# Designing a minibinder against bacterial ribonuclease HI

The target is bacterial ribonuclease HI, an enzyme that cleaves the RNA strand of RNA–DNA hybrids. The site is made of loops, which offer a 64-residue helical binder a mixture of nonpolar side chains, charges and backbone groups.

Target sequence: MASTPNSVTLYTDGACSMNPGPGGYGAVILYGDGRREELSAGYKMTTNNRMEIMGAIAALSHLQEPSQVLLYTDSRYMVDAMSKGWAKKWKANGWQRNAKEKAKNPDLWETMLTLCEKHQVTFQWVKAHAGNKENERCDRLAVAAYQNNPNLVDEGFGKF

Starting binder: DSEKRKVLLRARETAKKYGMDDFAERFLKAAKEKDPGSKFFRQMYENAKTYLEVMAELEKRWNQ

Predicted structure:
Amino acid sequence: MASTPNSVTLYTDGACSMNPGPGGYGAVILYGDGRREELSAGYKMTTNNRMEIMGAIAALSHLQEPSQVLLYTDSRYMVDAMSKGWAKKWKANGWQRNAKEKAKNPDLWETMLTLCEKHQVTFQWVKAHAGNKENERCDRLAVAAYQNNPNLVDEGFGKF
Amino acid sequence: DSEKRKVLLRARETAKKYGMDDFAERFLKAAKEKDPGSKFFRQMYENAKTYLEVMAELEKRWNQ
């Protein structure tokens, strides 16, 4: 590999009204050269956990080259699934969480795992509403997206 | 109010059809809300309308 891969810091957050309900995600991309980009999208009907995962997917998918990524999120669900190997285990078990229950959101986890083969991603938890400016910006982007522009369809929402 | 509760119950039945039991229970809870002017009732009614529209759209796409 190159001795100096692209280094990128991502902040992502998802939000959803009433769950299920309109929802959105926000993301901030901080490039190694100092550039900053913001992403957001609003959806007609979704869940909070789906928006959390979709925000990370959108940010990672936006990157033009394989990158070394530090991704901050306040979603313990996403950090645990990726950092503790739960998503890989669920996939290996045919998307079974245990003998009785299916893992939720397999469509999104498959996409996430593929992106994490392309990029070197470290998931880092941050506490929501605790003064992290970029996490708070992502929250505002997510809420504004579904309040102002909740026009997209989450195609995996109704599939189980 | 009666018509809005019917929409909520239709959304509940659709949620049950697709195995979304948690959402079905929330739609049912809203349909039983005594105060139709409450924020919970009003927001869940709007969500139920959108839910039914989205599920109809997704069903079309699944059958293609």

On the target, the site spans Met18 to Pro22, Lys44 and Met45, and a stretch from Val153 to Lys159. The binder meets it mainly with helix 3, helped by helix 2 and a loop.

All structures and binding effects described here are computational predictions, not measurements. Each variant carries substitutions in the binder and is compared with the parent sequence, the best design up to that point.

## 1. R26Y+M44V+R61F

Predicted affinity decreases sharply with R26Y+M44V+R61F. In the parent sequence, Arg26 hydrogen-bonds to the backbone of target Met18, Met44 rests against that same residue, and Arg61 forms a salt bridge with target Glu155. The variant cannot be placed reliably. Removing both arginines plausibly costs polar anchoring, but the three effects cannot be separated.

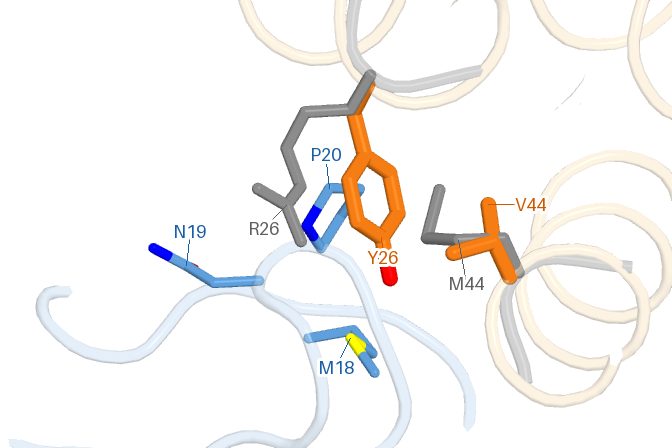
R26Y and M44V, overlaid on the parent pose near target Met18, Asn19 and Pro20, with old side chains gray, new ones orange and target residues blue. Each close-up shows one of several predicted models, with close polar atoms joined by dashes; the discussion ignores those that don't recur across predictions.

## 2. F23D+L58W+R61L

F23D+L58W+R61L is predicted to be severely damaging, and its binding mode is uncertain. Aspartate puts a charge where Phe23 lay against target Asn19, Pro20, Thr47 and Phe157. Tryptophan adds bulk where Leu58 met target Val153 and Glu155, while Leu61 cannot form a salt bridge. Any of these could contribute.

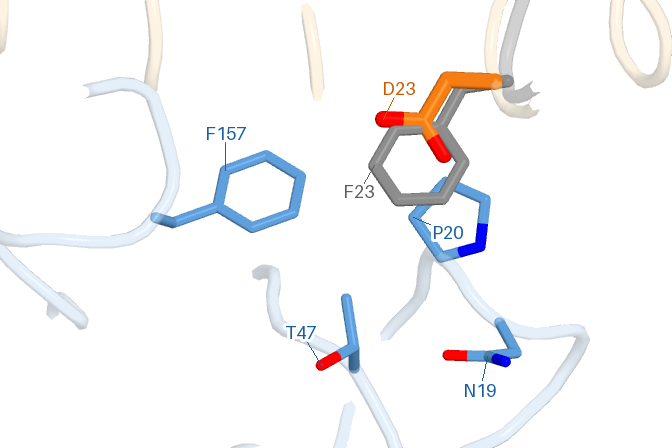
F23D, overlaid on the parent pose beside target Asn19, Pro20, Thr47 and Phe157.

## 3. L58I

Computed binding goes down with L58I alone, and no dependable pose emerges. Isoleucine matches leucine in size but branches closer to the backbone, which suggests that shape matters against target Val153 and Glu155.

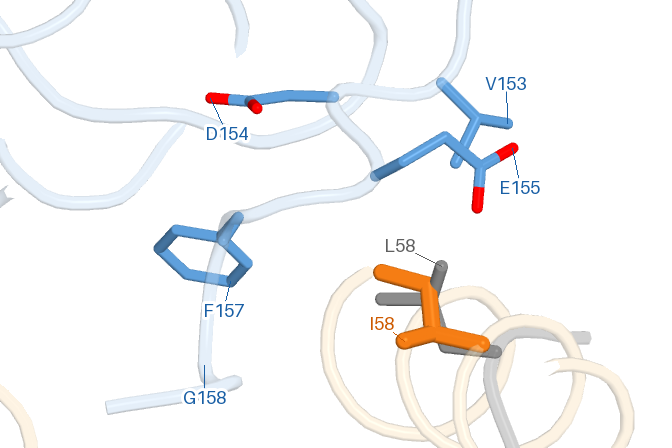
L58I beside target Val153, Glu155 and Phe157.

## 4. M44Y+Y51N+W62Y

M44Y+Y51N+W62Y is predicted to impair binding greatly. The original side chains cover target Met18 (from Met44), Met45 and Phe157 (from Tyr51), and Gly158 and Lys159 (from Trp62). Trading the Tyr51 ring for a small amide may leave nonpolar surface uncovered, though nothing isolates that substitution and the new pose is unresolved.

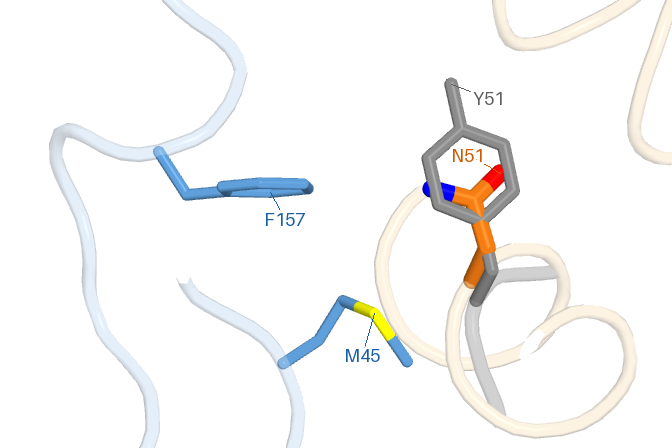
Y51N, overlaid on the parent pose next to target Met45 and Phe157.

## 5. V54A

With V54A, predicted affinity is far lower. Val54 sits in helix 3 against target Lys44 and Met45, whereas the alanine variant has no trustworthy placement. Alanine suits helices well, so lost nonpolar contact is the likelier cause.

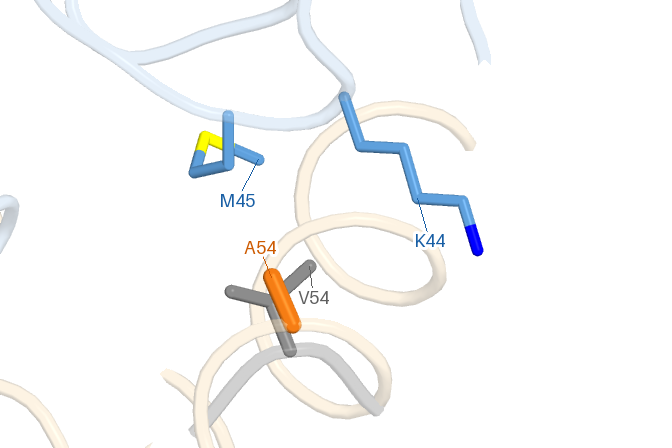
V54A facing target Lys44 and Met45.

## 6. T50I+Y51F

Predicted affinity increases with T50I+Y51F. Ile50 keeps the threonine's contacts with target Lys44 and Met45 and also reaches Pro22. Phe51 stays against target Met45 and Phe157, while Phe23 loses touch with target Asn19. Both substitutions remove a hydroxyl, which may suit this largely nonpolar patch, but neither can be credited alone. The variant becomes the parent sequence.

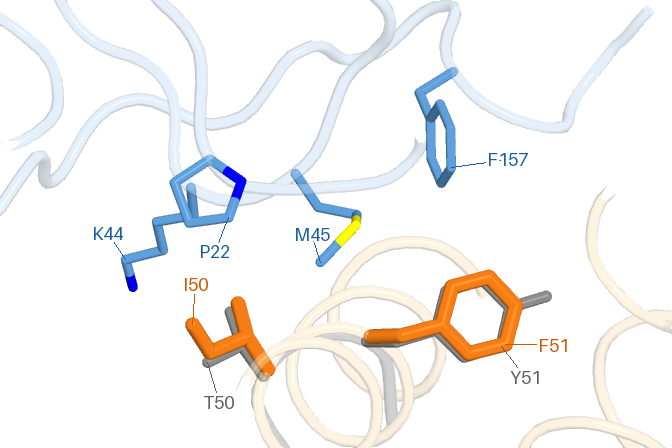
T50I and Y51F among target Pro22, Lys44, Met45 and Phe157.

## 7. M20S+F51R+M55F

Computed binding goes down steeply for M20S+F51R+M55F, with no reliable pose. Serine shortens Met20, which touched target Gly158. Arginine brings charge to the place Phe51 held against target Met45 and Phe157, and phenylalanine stiffens the side chain at 55, another neighbor of Phe157. The charge is a plausible but unproven cause.

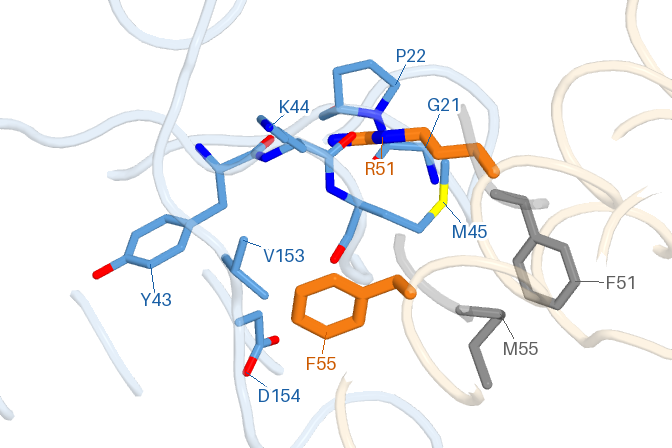
F51R and M55F, overlaid on the parent pose near target Pro22, Lys44, Met45 and Val153.

## 8. Q43E

Q43E is predicted to be tolerated, with essentially no change in binding. Glutamate keeps the contact with target Met18 but loses the glutamine's hydrogen bond to target Ser17, so that bond appears dispensable. The substitution is not carried forward here.

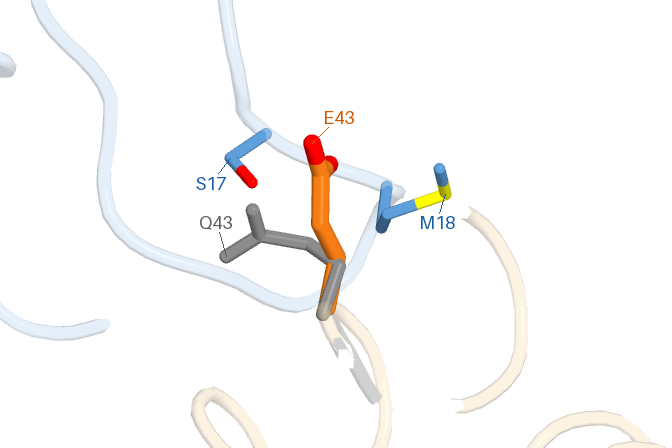
Q43E beside target Ser17 and Met18.

## 9. F23L

F23L is predicted to improve binding. The phenylalanine in helix 2 touched target Pro20, Thr47 and Phe157, and leucine retains only Pro20. Elsewhere, binder Met20 gains contact with target Phe157, Asn47 meets target Met18, and Glu53 forms a salt bridge with target Lys44. Hydrogen bonds from Gln43 and Asn47 to target Ser17 disappear, as does the contact of Ile50 with target Pro22. The smaller side chain may let the binder settle differently. This variant is the new parent sequence.

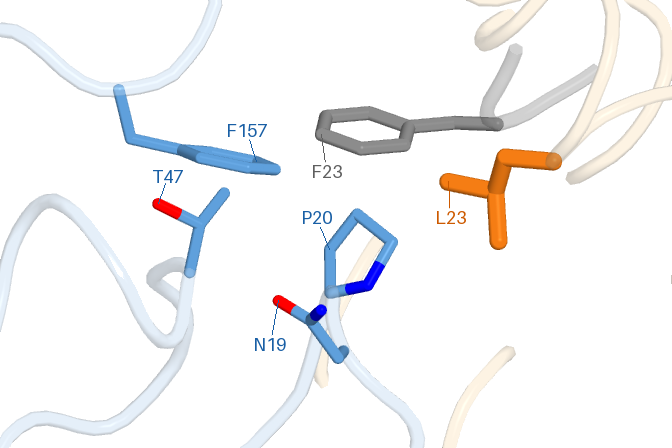
F23L near target Asn19, Pro20, Thr47 and Phe157.

## 10. Y18F+M44I+L58V

Predicted affinity is much lower for Y18F+M44I+L58V. Binder position 18 only grazes target Gly158 with either ring, and Ile44 still meets target Met18. The clearest change is at 58, where leucine lay against target Val153, Glu155 and Phe157, but valine merely brushes Val153, Asp154 and Glu155. That looser fit may explain part of the loss.

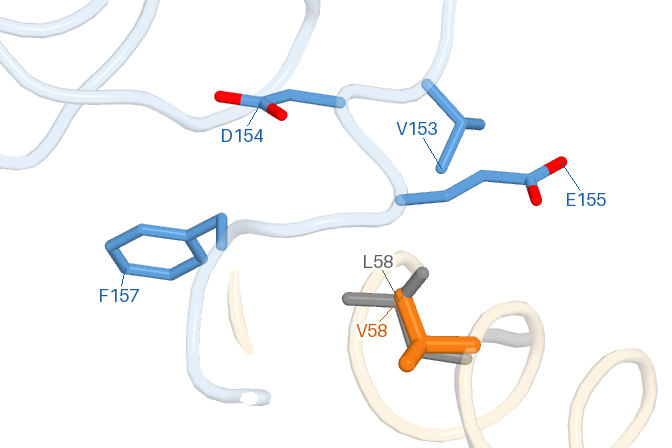
L58V near target Val153, Asp154, Glu155 and Phe157.

## 11. N47R

On its own, N47R is predicted to be highly damaging. Asn47 touches target Met18 and hydrogen-bonds to the backbone of Pro20. Arginine reaches further, bonding to target Ser17 and touching Met18, Gly21, Pro22 and Met45. However, the Pro20 bond is lost, and Gln43 parts from target Met18. A short, well-placed amide seems to be worth more than broad contact from a long, charged side chain.

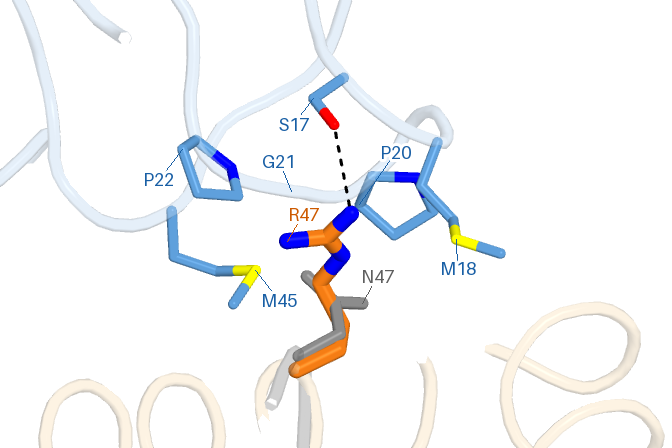
N47R among target Ser17, Met18, Pro20, Gly21, Pro22 and Met45.

## 12. M20Y+R26Q+M55Y

M20Y+R26Q+M55Y is predicted to impair binding heavily and leaves the pose in doubt. Both methionines touch target Phe157 in the parent sequence, and rigid tyrosines may crowd it. Glutamine may also be too short to reproduce the hydrogen bonds from Arg26 to the backbone of target Met18 and Asn19.

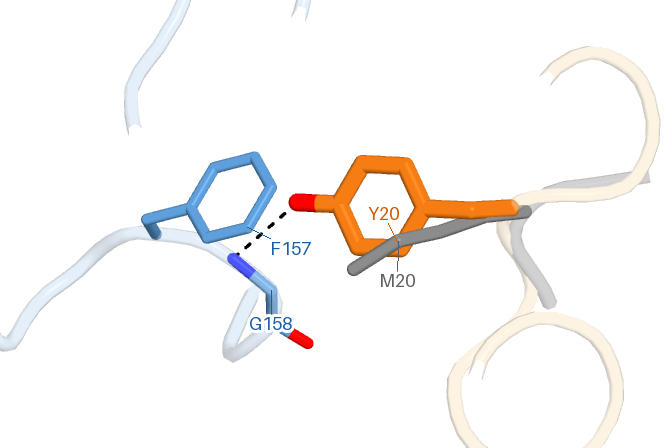
M20Y beside target Phe157 and Gly158.

## 13. M44F

Computed binding is about unchanged by M44F. Phenylalanine rests against target Met18 as methionine did, so there appears to be room for a ring. The parent sequence stays as it is.

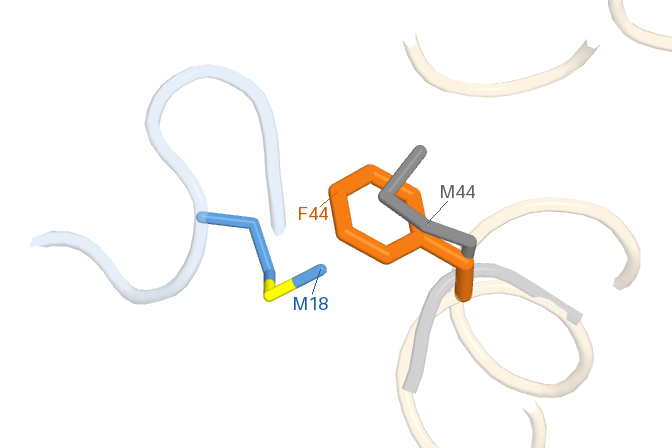
M44F against target Met18.

## 14. F51H+E53D+M55A

Predicted affinity decreases greatly with F51H+E53D+M55A, and the complex is not modelled with confidence. Histidine is more polar than the Phe51 that faced target Met45 and Phe157. Aspartate shortens the acid that paired with target Lys44, and alanine removes most of the side chain by which Met55 reached target Phe157. Their separate shares are unknown.

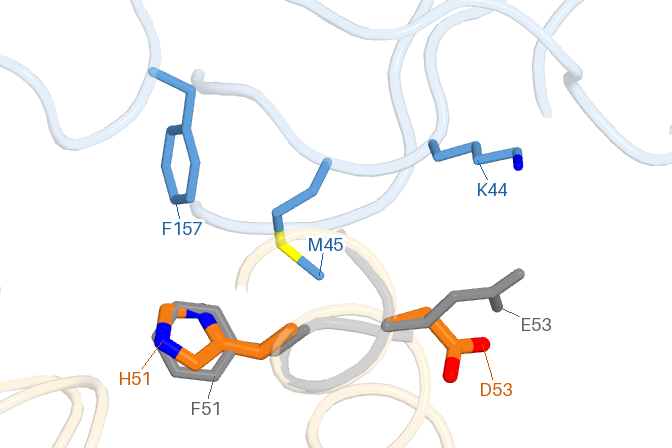
F51H and E53D, overlaid on the parent pose near target Lys44, Met45 and Phe157.

## 15. F27Y+Q43E+M44F

F27Y+Q43E+M44F is predicted to be advantageous. Glu43 and Phe44 both keep contact with target Met18, and binder position 27 has no persistent target contact before or after. Leu58 loses target Phe157, and Trp62 loses target Gly158. These contacts do not explain the gain. Q43E and M44F were each neutral alone, but F27Y is untested by itself, so the credit belongs to the combination, which becomes the parent sequence.

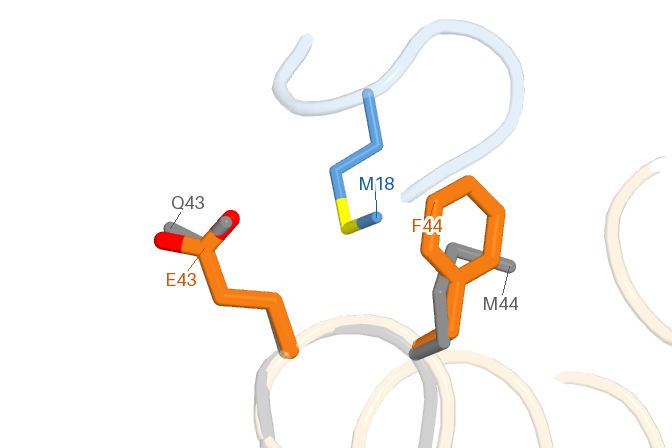
Q43E and M44F around target Met18.

## 16. L58V

Computed binding goes down with L58V. Leucine sits firmly against target Val153 and Glu155, whereas valine only skims these residues, Asp154 and Phe157. As with isoleucine, branching near the backbone seems a poor fit, and valine also has less reach. Leu58 is retained.

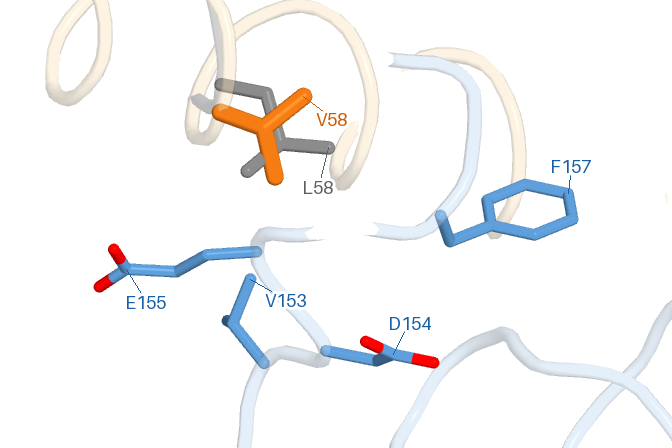
L58V facing target Val153, Asp154, Glu155 and Phe157.

## The final design

The best design is variant 15, which carries F23L+F27Y+Q43E+M44F+T50I+Y51F relative to the start. Its predicted affinity is far higher than the starting binder's, and its interface is modelled with confidence.

Final binder: DSEKRKVLLRARETAKKYGMDDLAERYLKAAKEKDPGSKFFREFYENAKIFLEVMAELEKRWNQ

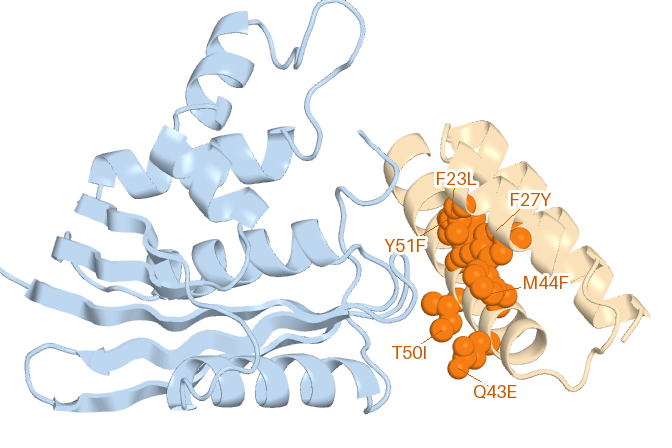
The final complex, with the target pale blue, the binder pale orange and side chains that differ from the start as orange spheres.

## What this target wants from a binder

The predictions favor a nonpolar face on helix 3. Binder Ile50, Phe51 and Val54 cover target Lys44 and Met45, while Phe51, Met55 and the loop residue Met20 surround target Phe157. Single substitutions support valine over alanine at 54, leucine over isoleucine or valine at 58, and leucine over phenylalanine at 23, beside target Pro20. Next to target Met18 there is more freedom: glutamine or glutamate serves at 43, and methionine or phenylalanine at 44.

Among polar contacts, the predictions favor asparagine over arginine at 47, where it bonds to the backbone of target Pro20. Arg26 bonds to the backbone of target Met18 and Asn19, Arg61 pairs with target Glu155, and Trp62 lies against target Lys159. Keeping these last three is prudent, although they were only replaced in combinations.

The clearest things to avoid are shrinking position 54, branching near the backbone at 58 and placing arginine at 47. Asparagine, arginine or histidine at 51 and aspartate at 23 are also suspect, but each appears only alongside other substitutions.